Antibody Fv design against an Arthrobacter DUF427 domain-containing protein

The target was a DUF427 domain-containing protein from Arthrobacter.

Target sequence: MPKAVWNNQVIAESATTVLVEGNHYFPKDSVKEEFFRPSPTQTTCPWKGQAHYVTLEADGKQSVDAGWFYPQPKDAAQNIKDHYAFWRDVVVTD

Starting Fv, numbered sequentially along each chain: VH: EVQLVESGGVVVQPGGSLRLSCAASGFTISDAYISWVRQAPGKGLEWVSLIYAVVDFIYYADSVKGRFTISRDNSKNSLYLQMSSLRAEDTALYYCASLPPEFNLPPSYGFHVWGKGTTVTVSS VL: DIQMTQSPSSLSASVGDRVTITCQASQVIYINLNWYQQKPGKAPKLLIYDKSNLHTGVPSRFSGSGSGTDFTFTISSLQPEDIATYYCQQTYGSEWTFGPGTKVDIK

The predicted pose of the binder on its target:
Amino acid sequence: MPKAVWNNQVIAESATTVLVEGNHYFPKDSVKEEFFRPSPTQTTCPWKGQAHYVTLEADGKQSVDAGWFYPQPKDAAQNIKDHYAFWRDVVVTD
Amino acid sequence: EVQLVESGGVVVQPGGSLRLSCAASGFTISDAYISWVRQAPGKGLEWVSLIYAVVDFIYYADSVKGRFTISRDNSKNSLYLQMSSLRAEDTALYYCASLPPEFNLPPSYGFHVWGKGTTVTVSS
Amino acid sequence: DIQMTQSPSSLSASVGDRVTITCQASQVIYINLNWYQQKPGKAPKLLIYDKSNLHTGVPSRFSGSGSGTDFTFTISSLQPEDIATYYCQQTYGSEWTFGPGTKVDIK
């Protein structure tokens, strides 16, 4: 079962992640949003649309822009709407 | 080793047609972003086209739209650029460039791998 | 179509100098901006992606900053091997357009 671990905490776990470009996209209801802080960072994928980022924060520690999601994905990426993917110091395992 | 090798560049007359090839090794071309980028003699880089075959994503620069077509042959791990209605301004060194999947984490859209290019000359 | 401009078109500097090149997009591209180096007779080489991330093996004297429409590329201490033309590229729009290039030479 895919899970994401950060700061010795499981921050997401789901059997129903979507694998896109080698990244597990976790359903919103499977992530622990209490760790999320807003970020102004955005990037654009030509076929997925506008990625928005979240910073992880807990216990005085931060991982800036360690998660991303597509709130308004383009047609080819509707399957990852309201899903989160992680990188940097987040460990994602199958 | 990850490589891209272009071929097929020749001298061709205006209005003519030509097919360029880009052969990939060390990664699967259908899993990657692949682009054609050209450079006219003494000029800068010009993006020509992009393909990401996983979702049938294909885009062309306005300057070539309707005249150039990308296709691929997965059995040869190769991308093609079919050029038609060639004009003098299409004279350039044509590069194949790629973002292989191993470099797309987090999503980033830089071209990590480039070939050496193949020269197309459109001259009467 | 997103147009990219670069400034200056060329420059000459001494070894050890700080070199700054700017790139401007005709509309907001957030951080979807790359920098490439091209030496004479060679294919381009990716230096920096998504505004400020160094590509693997790129020396730390290269850096990038900016956002939105205005971006800066810096060589903190110019070396002889840095003689090249430098290009920015946006990947925000449907066309992944390059800037016109900045030629860097040593005095």

All structures and binding changes described here were computed, not measured.

Round 1 made VH Y109F in CDR-H3, and the predicted affinity went up. The starting design had no reliable modelled position on the target, whereas the variant placed VH Phe109 against target Thr44, Cys45 and Pro46. Removing the hydroxyl probably suited this largely nonpolar patch, although there were no earlier contacts to compare. The variant became the reference, the design on which further substitutions were made and judged.

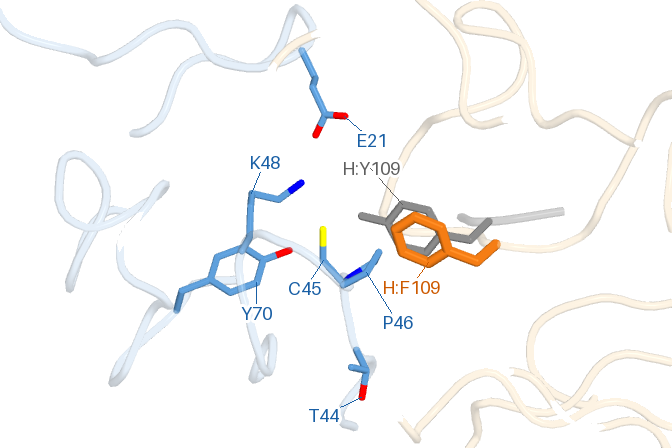
VH Y109F near target Thr44, Cys45 and Pro46, with the old side chain gray, the new one orange and target residues blue. Only one of the repeated predictions is pictured each time, with dashes for its possible hydrogen bonds; only those that persist from model to model count as bonds in the text.

Round 2 paired VH F57I with VL Y30T, and the variant was expected to bind more weakly than the reference. In CDR-H2, VH Phe57 had rested on target Pro46 and Trp47, while isoleucine only grazed Trp47. In CDR-L1, VL Tyr30 had lain against target Gln42, which threonine hardly reached. VH Tyr52 also lost its hydrogen bond to target Glu21. The smaller side chains probably covered too little surface, though their effects could not be separated. Neither was kept.

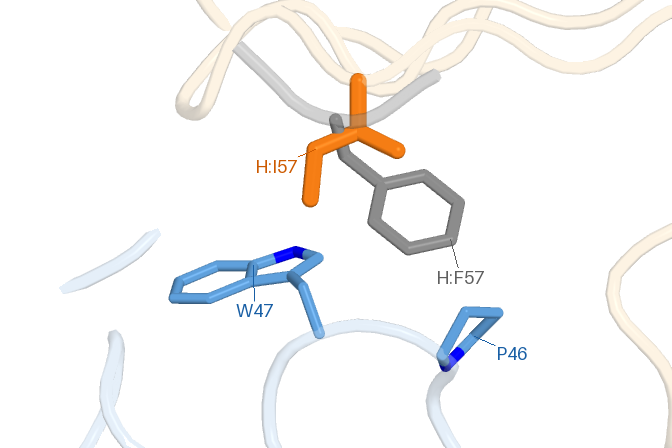
VH F57I beside target Pro46 and Trp47.

In round 3, VH Y52N in CDR-H2 made the binder far less sticky in the model. VH Tyr52 had hydrogen-bonded to target Glu21 and packed against both Glu21 and Trp47. With asparagine, the complex could no longer be placed with confidence. Asparagine can donate a hydrogen bond, but it presumably lacked the reach and broad ring needed here. Tyrosine stayed.

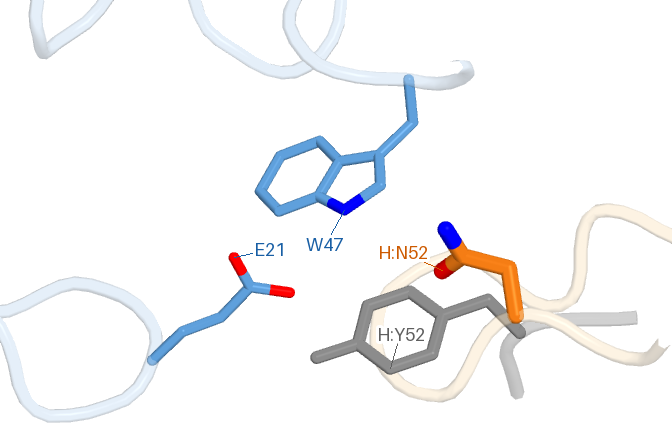
VH Y52N with target Glu21 and Trp47.

Round 4 combined VH L105Q and VL N32D, and the binder's hold was predicted to tighten. In CDR-H3, VH Leu105 had packed against target Trp87; glutamine instead hydrogen-bonded to target Asn23, as the backbone of VH Asn104 now did too. In CDR-L1, VL Asp32 kept asparagine's contact with target Thr43 and its bond to the Thr44 backbone, and added packing and a hydrogen bond with the Thr44 side chain. A carboxylate is a good acceptor for a threonine hydroxyl. Either substitution could have supplied the gain, and both entered the reference.

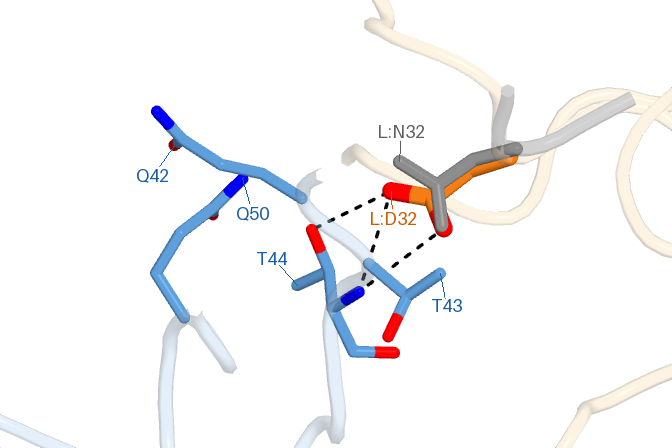
VL N32D among target Gln42, Thr43, Thr44 and Gln50.

When round 5 applied VH Y52F and VH N104L, computed binding fell sharply. Lacking the hydroxyl, VH Phe52 gave up the hydrogen bond and packing with target Glu21 and lay on Pro46 and Trp47. VH Tyr33 lost its packing on Trp47. In CDR-H3, VH Leu104 preserved asparagine's contact with Glu21 and the backbone bond to target Asn23. The contacts thus pointed toward position 52, without clearing the leucine. Both were dropped.

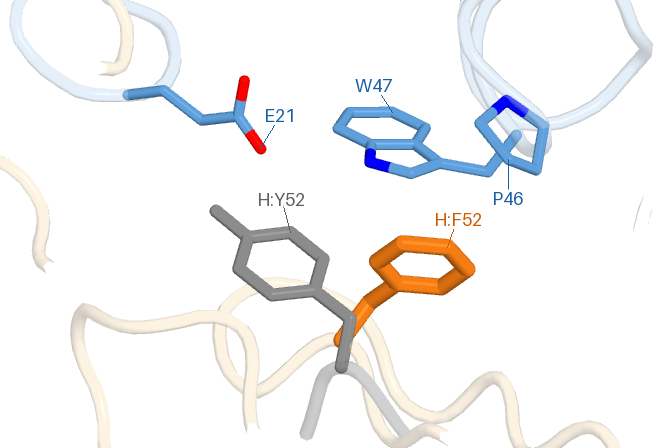
VH Y52F near target Glu21, Pro46 and Trp47.

With VH P101V in place for round 6, the model suggested better binding. Proline at this CDR-H3 position had made no consistent contact, whereas valine packed against target Glu21. VH Phe103 also settled against Glu21 and Gly22, and VH Gln105 now bonded to target Asn23 through its backbone instead of its side chain. Removing proline's constraint may have let the loop fit more closely. The valine was carried forward.

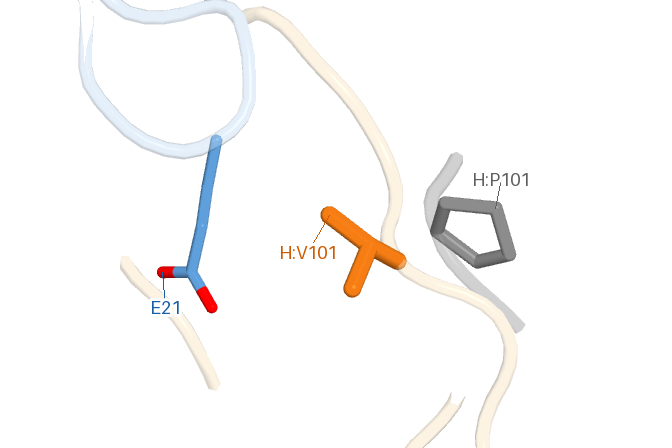
VH P101V next to target Glu21.

Round 7 introduced VH L50Y and VH F103Y, and predicted affinity went down. VH Tyr50 in CDR-H2 packed against target Pro46 as leucine had, and VH Tyr103 met target Glu21 and Gly22 as phenylalanine had. The added hydroxyls formed no new hydrogen bonds with the target, but the unchanged contacts did not explain the loss. The reference stood.

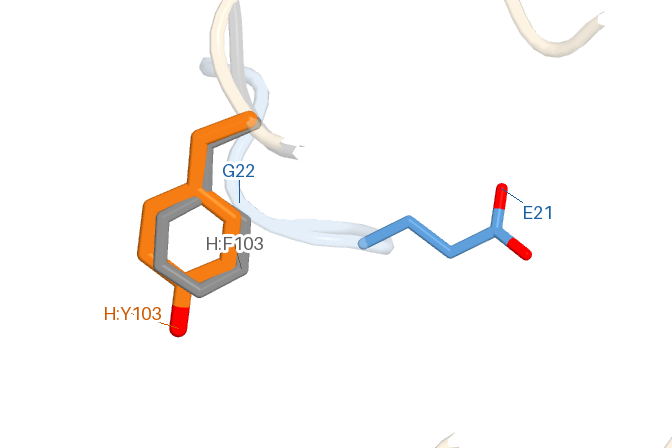
VH F103Y alongside target Glu21 and Gly22.

The round 8 variant, VL Y92G in CDR-L3, was expected to bind about as tightly as the reference. VL Tyr92 had only brushed target Thr44 and Gln50, and glycine retained a faint contact with Thr44. Meanwhile, VL Tyr30 gained a hydrogen bond to target Gln42 and packing on Gln50. The deleted ring may have contributed little, or its neighbour may have compensated. The substitution was not adopted.

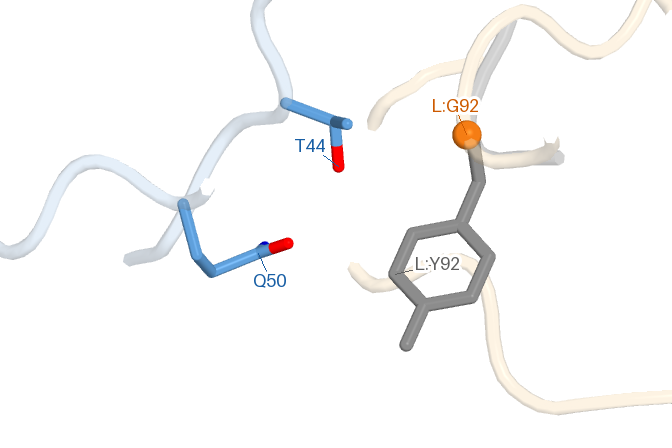
VL Y92G with target Thr44 and Gln50.

In round 9, VH Y33E in CDR-H1 left the modelled binder much less sticky. VH Tyr33 had hydrogen-bonded to target Glu21 and Trp47 while packing against the tryptophan. The glutamate variant had no dependable bound arrangement. A likely reason was that it removed both a ring and a hydrogen-bond donor while bringing negative charge toward Glu21. It was discarded.

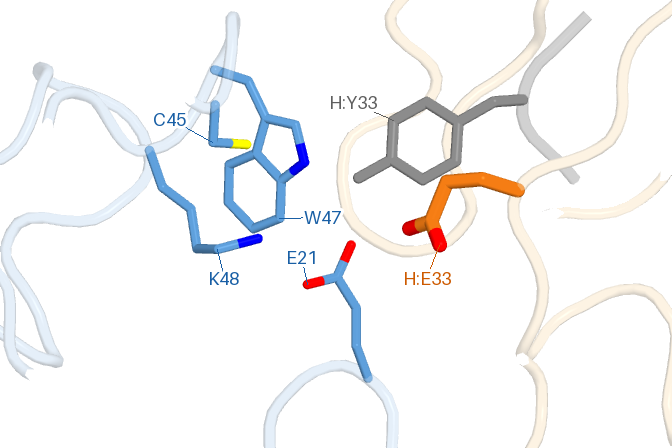
VH Y33E near target Glu21, Cys45, Trp47 and Lys48.

Round 10 joined VH Y33D to VH F57I, and the hold on the target was predicted to loosen greatly. VH Asp33 made none of tyrosine's hydrogen bonds and sat close to the like charge of target Glu21. VH Ile57 kept phenylalanine's packing on target Trp47 but not on Pro46. VH Tyr52 also lost Glu21, and VH Leu50 lost Pro46. Charge repulsion fitted both acidic replacements of Tyr33, although the isoleucine could have shared the blame here. Neither substitution was retained.

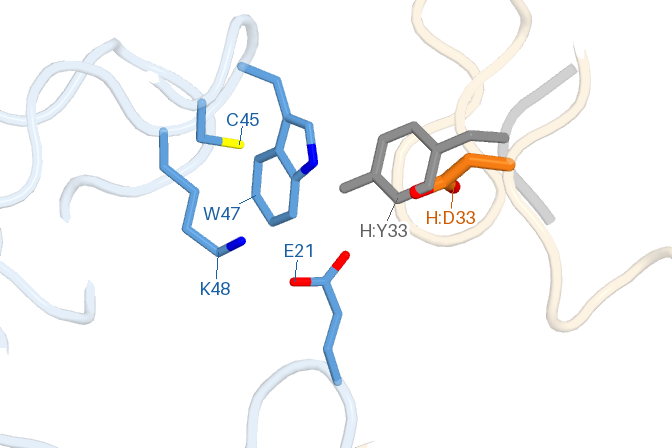
VH Y33D near target Glu21, Cys45, Trp47 and Lys48.

Once round 11 applied VH N104Y and VH F109N, computed binding dropped steeply. VH Asn104 had bonded to target Asn23 through its backbone, and VH Phe109 had packed against target Cys45 and Pro46. The variant could not be positioned reliably. A small polar amide was probably a poor replacement for the ring at 109, but bulk at 104 might also have disturbed the loop. The reference was unchanged.

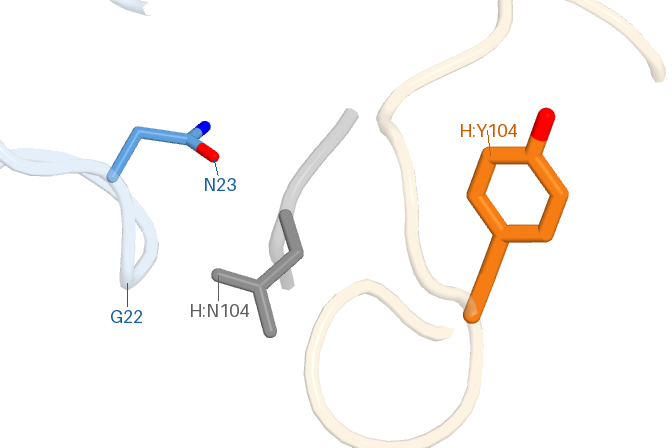
VH N104Y laid onto the pose of the reference, with target Gly22 and Asn23.

With VH Y52I in round 12, the prediction was for worse binding. Isoleucine packed against target Pro46 and Trp47 but lost tyrosine's hydrogen bond and packing with Glu21. VH Leu50 and Phe57 both lost contact with Pro46. As with phenylalanine, a nonpolar side chain at 52 lay toward Pro46 and left Glu21, suggesting that tyrosine's hydroxyl helped to position this loop. Tyrosine again stayed.

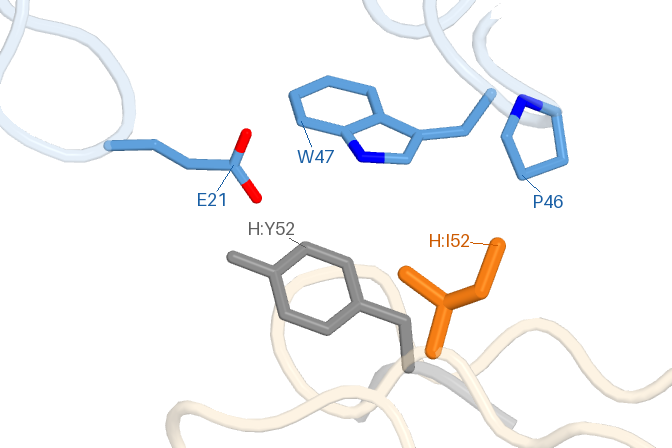
VH Y52I beside target Glu21, Pro46 and Trp47.

Round 13 brought in VH F103K and VL N53T, and predicted affinity rose. VH Lys103 kept phenylalanine's packing on target Gly22 but not on Glu21. VL position 53, in CDR-L2, had no lasting target contact before or after, while VL Tyr92 gained packing on target Gln50. Positive charge near acidic Glu21 may have helped, but no salt bridge appeared and the contacts left the gain largely unexplained. Both substitutions passed into the reference.

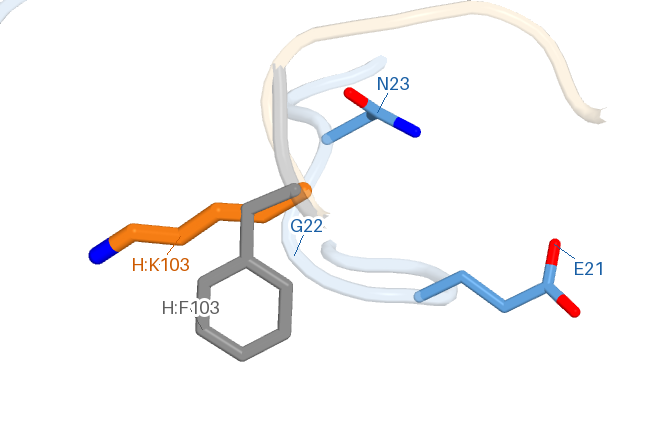
VH F103K near target Glu21, Gly22 and Asn23.

The round 14 variant, VL D32Q, was expected to bind less tightly than the reference. Glutamine still packed against target Thr43 and Thr44 and bonded to the Thr44 backbone, but it lost aspartate's hydrogen bond to the Thr44 side chain. Asparagine had lacked that bond too, so the short carboxylate appeared to suit this site better than either amide. Aspartate was kept.

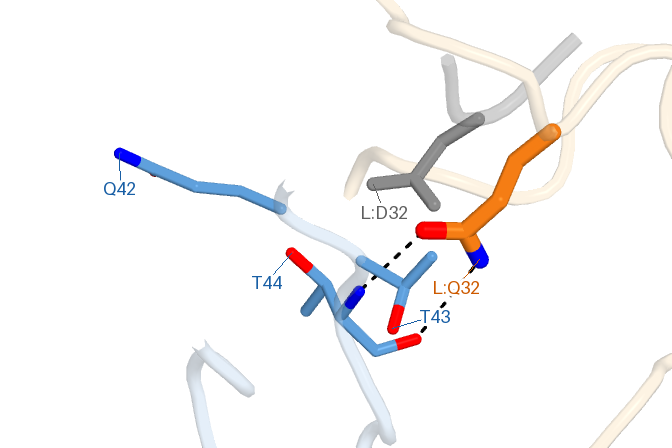
VL D32Q with target Gln42, Thr43 and Thr44.

In round 15, VH E102R and VH N104G made the modelled binder about as sticky as before. VH Arg102 in CDR-H3 only skimmed target Glu21, as glutamate had, so the charge reversal probably had little to act on. VH Gly104 preserved the backbone bond to target Asn23, which needs no side chain. The pair was not adopted.

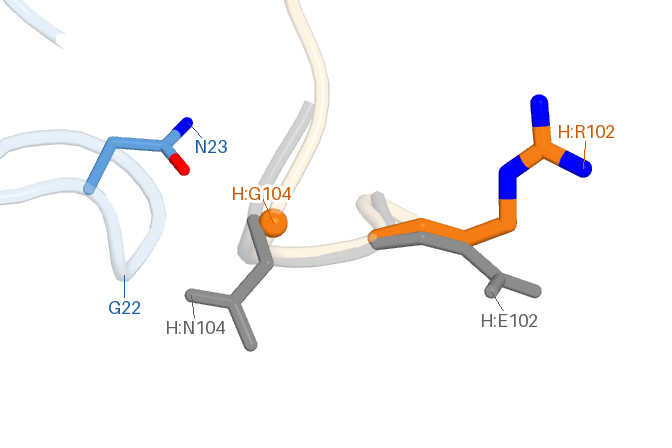
VH N104G and VH E102R with target Gly22 and Asn23.

The best design overall came from round 13 and carried VH P101V, F103K, L105Q and Y109F with VL N32D and N53T. It had a confidently modelled interface and was predicted to bind far better than the starting Fv.

Final sequence: VH: EVQLVESGGVVVQPGGSLRLSCAASGFTISDAYISWVRQAPGKGLEWVSLIYAVVDFIYYADSVKGRFTISRDNSKNSLYLQMSSLRAEDTALYYCASLPVEKNQPPSFGFHVWGKGTTVTVSS VL: DIQMTQSPSSLSASVGDRVTITCQASQVIYIDLNWYQQKPGKAPKLLIYDKSTLHTGVPSRFSGSGSGTDFTFTISSLQPEDIATYYCQQTYGSEWTFGPGTKVDIK

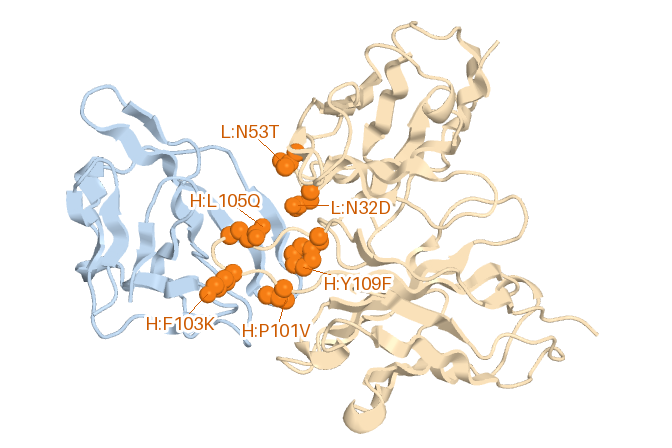
The whole final complex, with the target pale blue, the binder pale orange and side chains that differ from the start as orange spheres.

The predictions favored a binder that gripped target Glu21 and Trp47 with tyrosines at VH 33 and 52, each supplying a ring and a hydroxyl. They also favored nonpolar cover over target Cys45, Pro46 and Trp47, provided by VH Leu50, Val55, Phe57 and Phe109 and VL Trp96. At target Thr44, the preferred partner was a short, acidic side chain, VL Asp32, with VL Tyr30 and Ile31 packing along target Thr41 to Thr43.

In CDR-H3, the favored design set VH Val101 against target Glu21, Lys103 against Gly22, and Pro106 against target Tyr53, Trp68 and Trp87. The backbone at VH 104 and 105 bonded to target Asn23. VH 102 and VL 92 seemed tolerant, as did glycine at VH 104. The predictions argued against acidic residues at VH 33, the tested replacements of VH Tyr52 and an amide at VL 32. Less certainly, because these came only in pairs, they disfavored shrinking the aromatic side chains at VH 57, VH 109 and VL 30.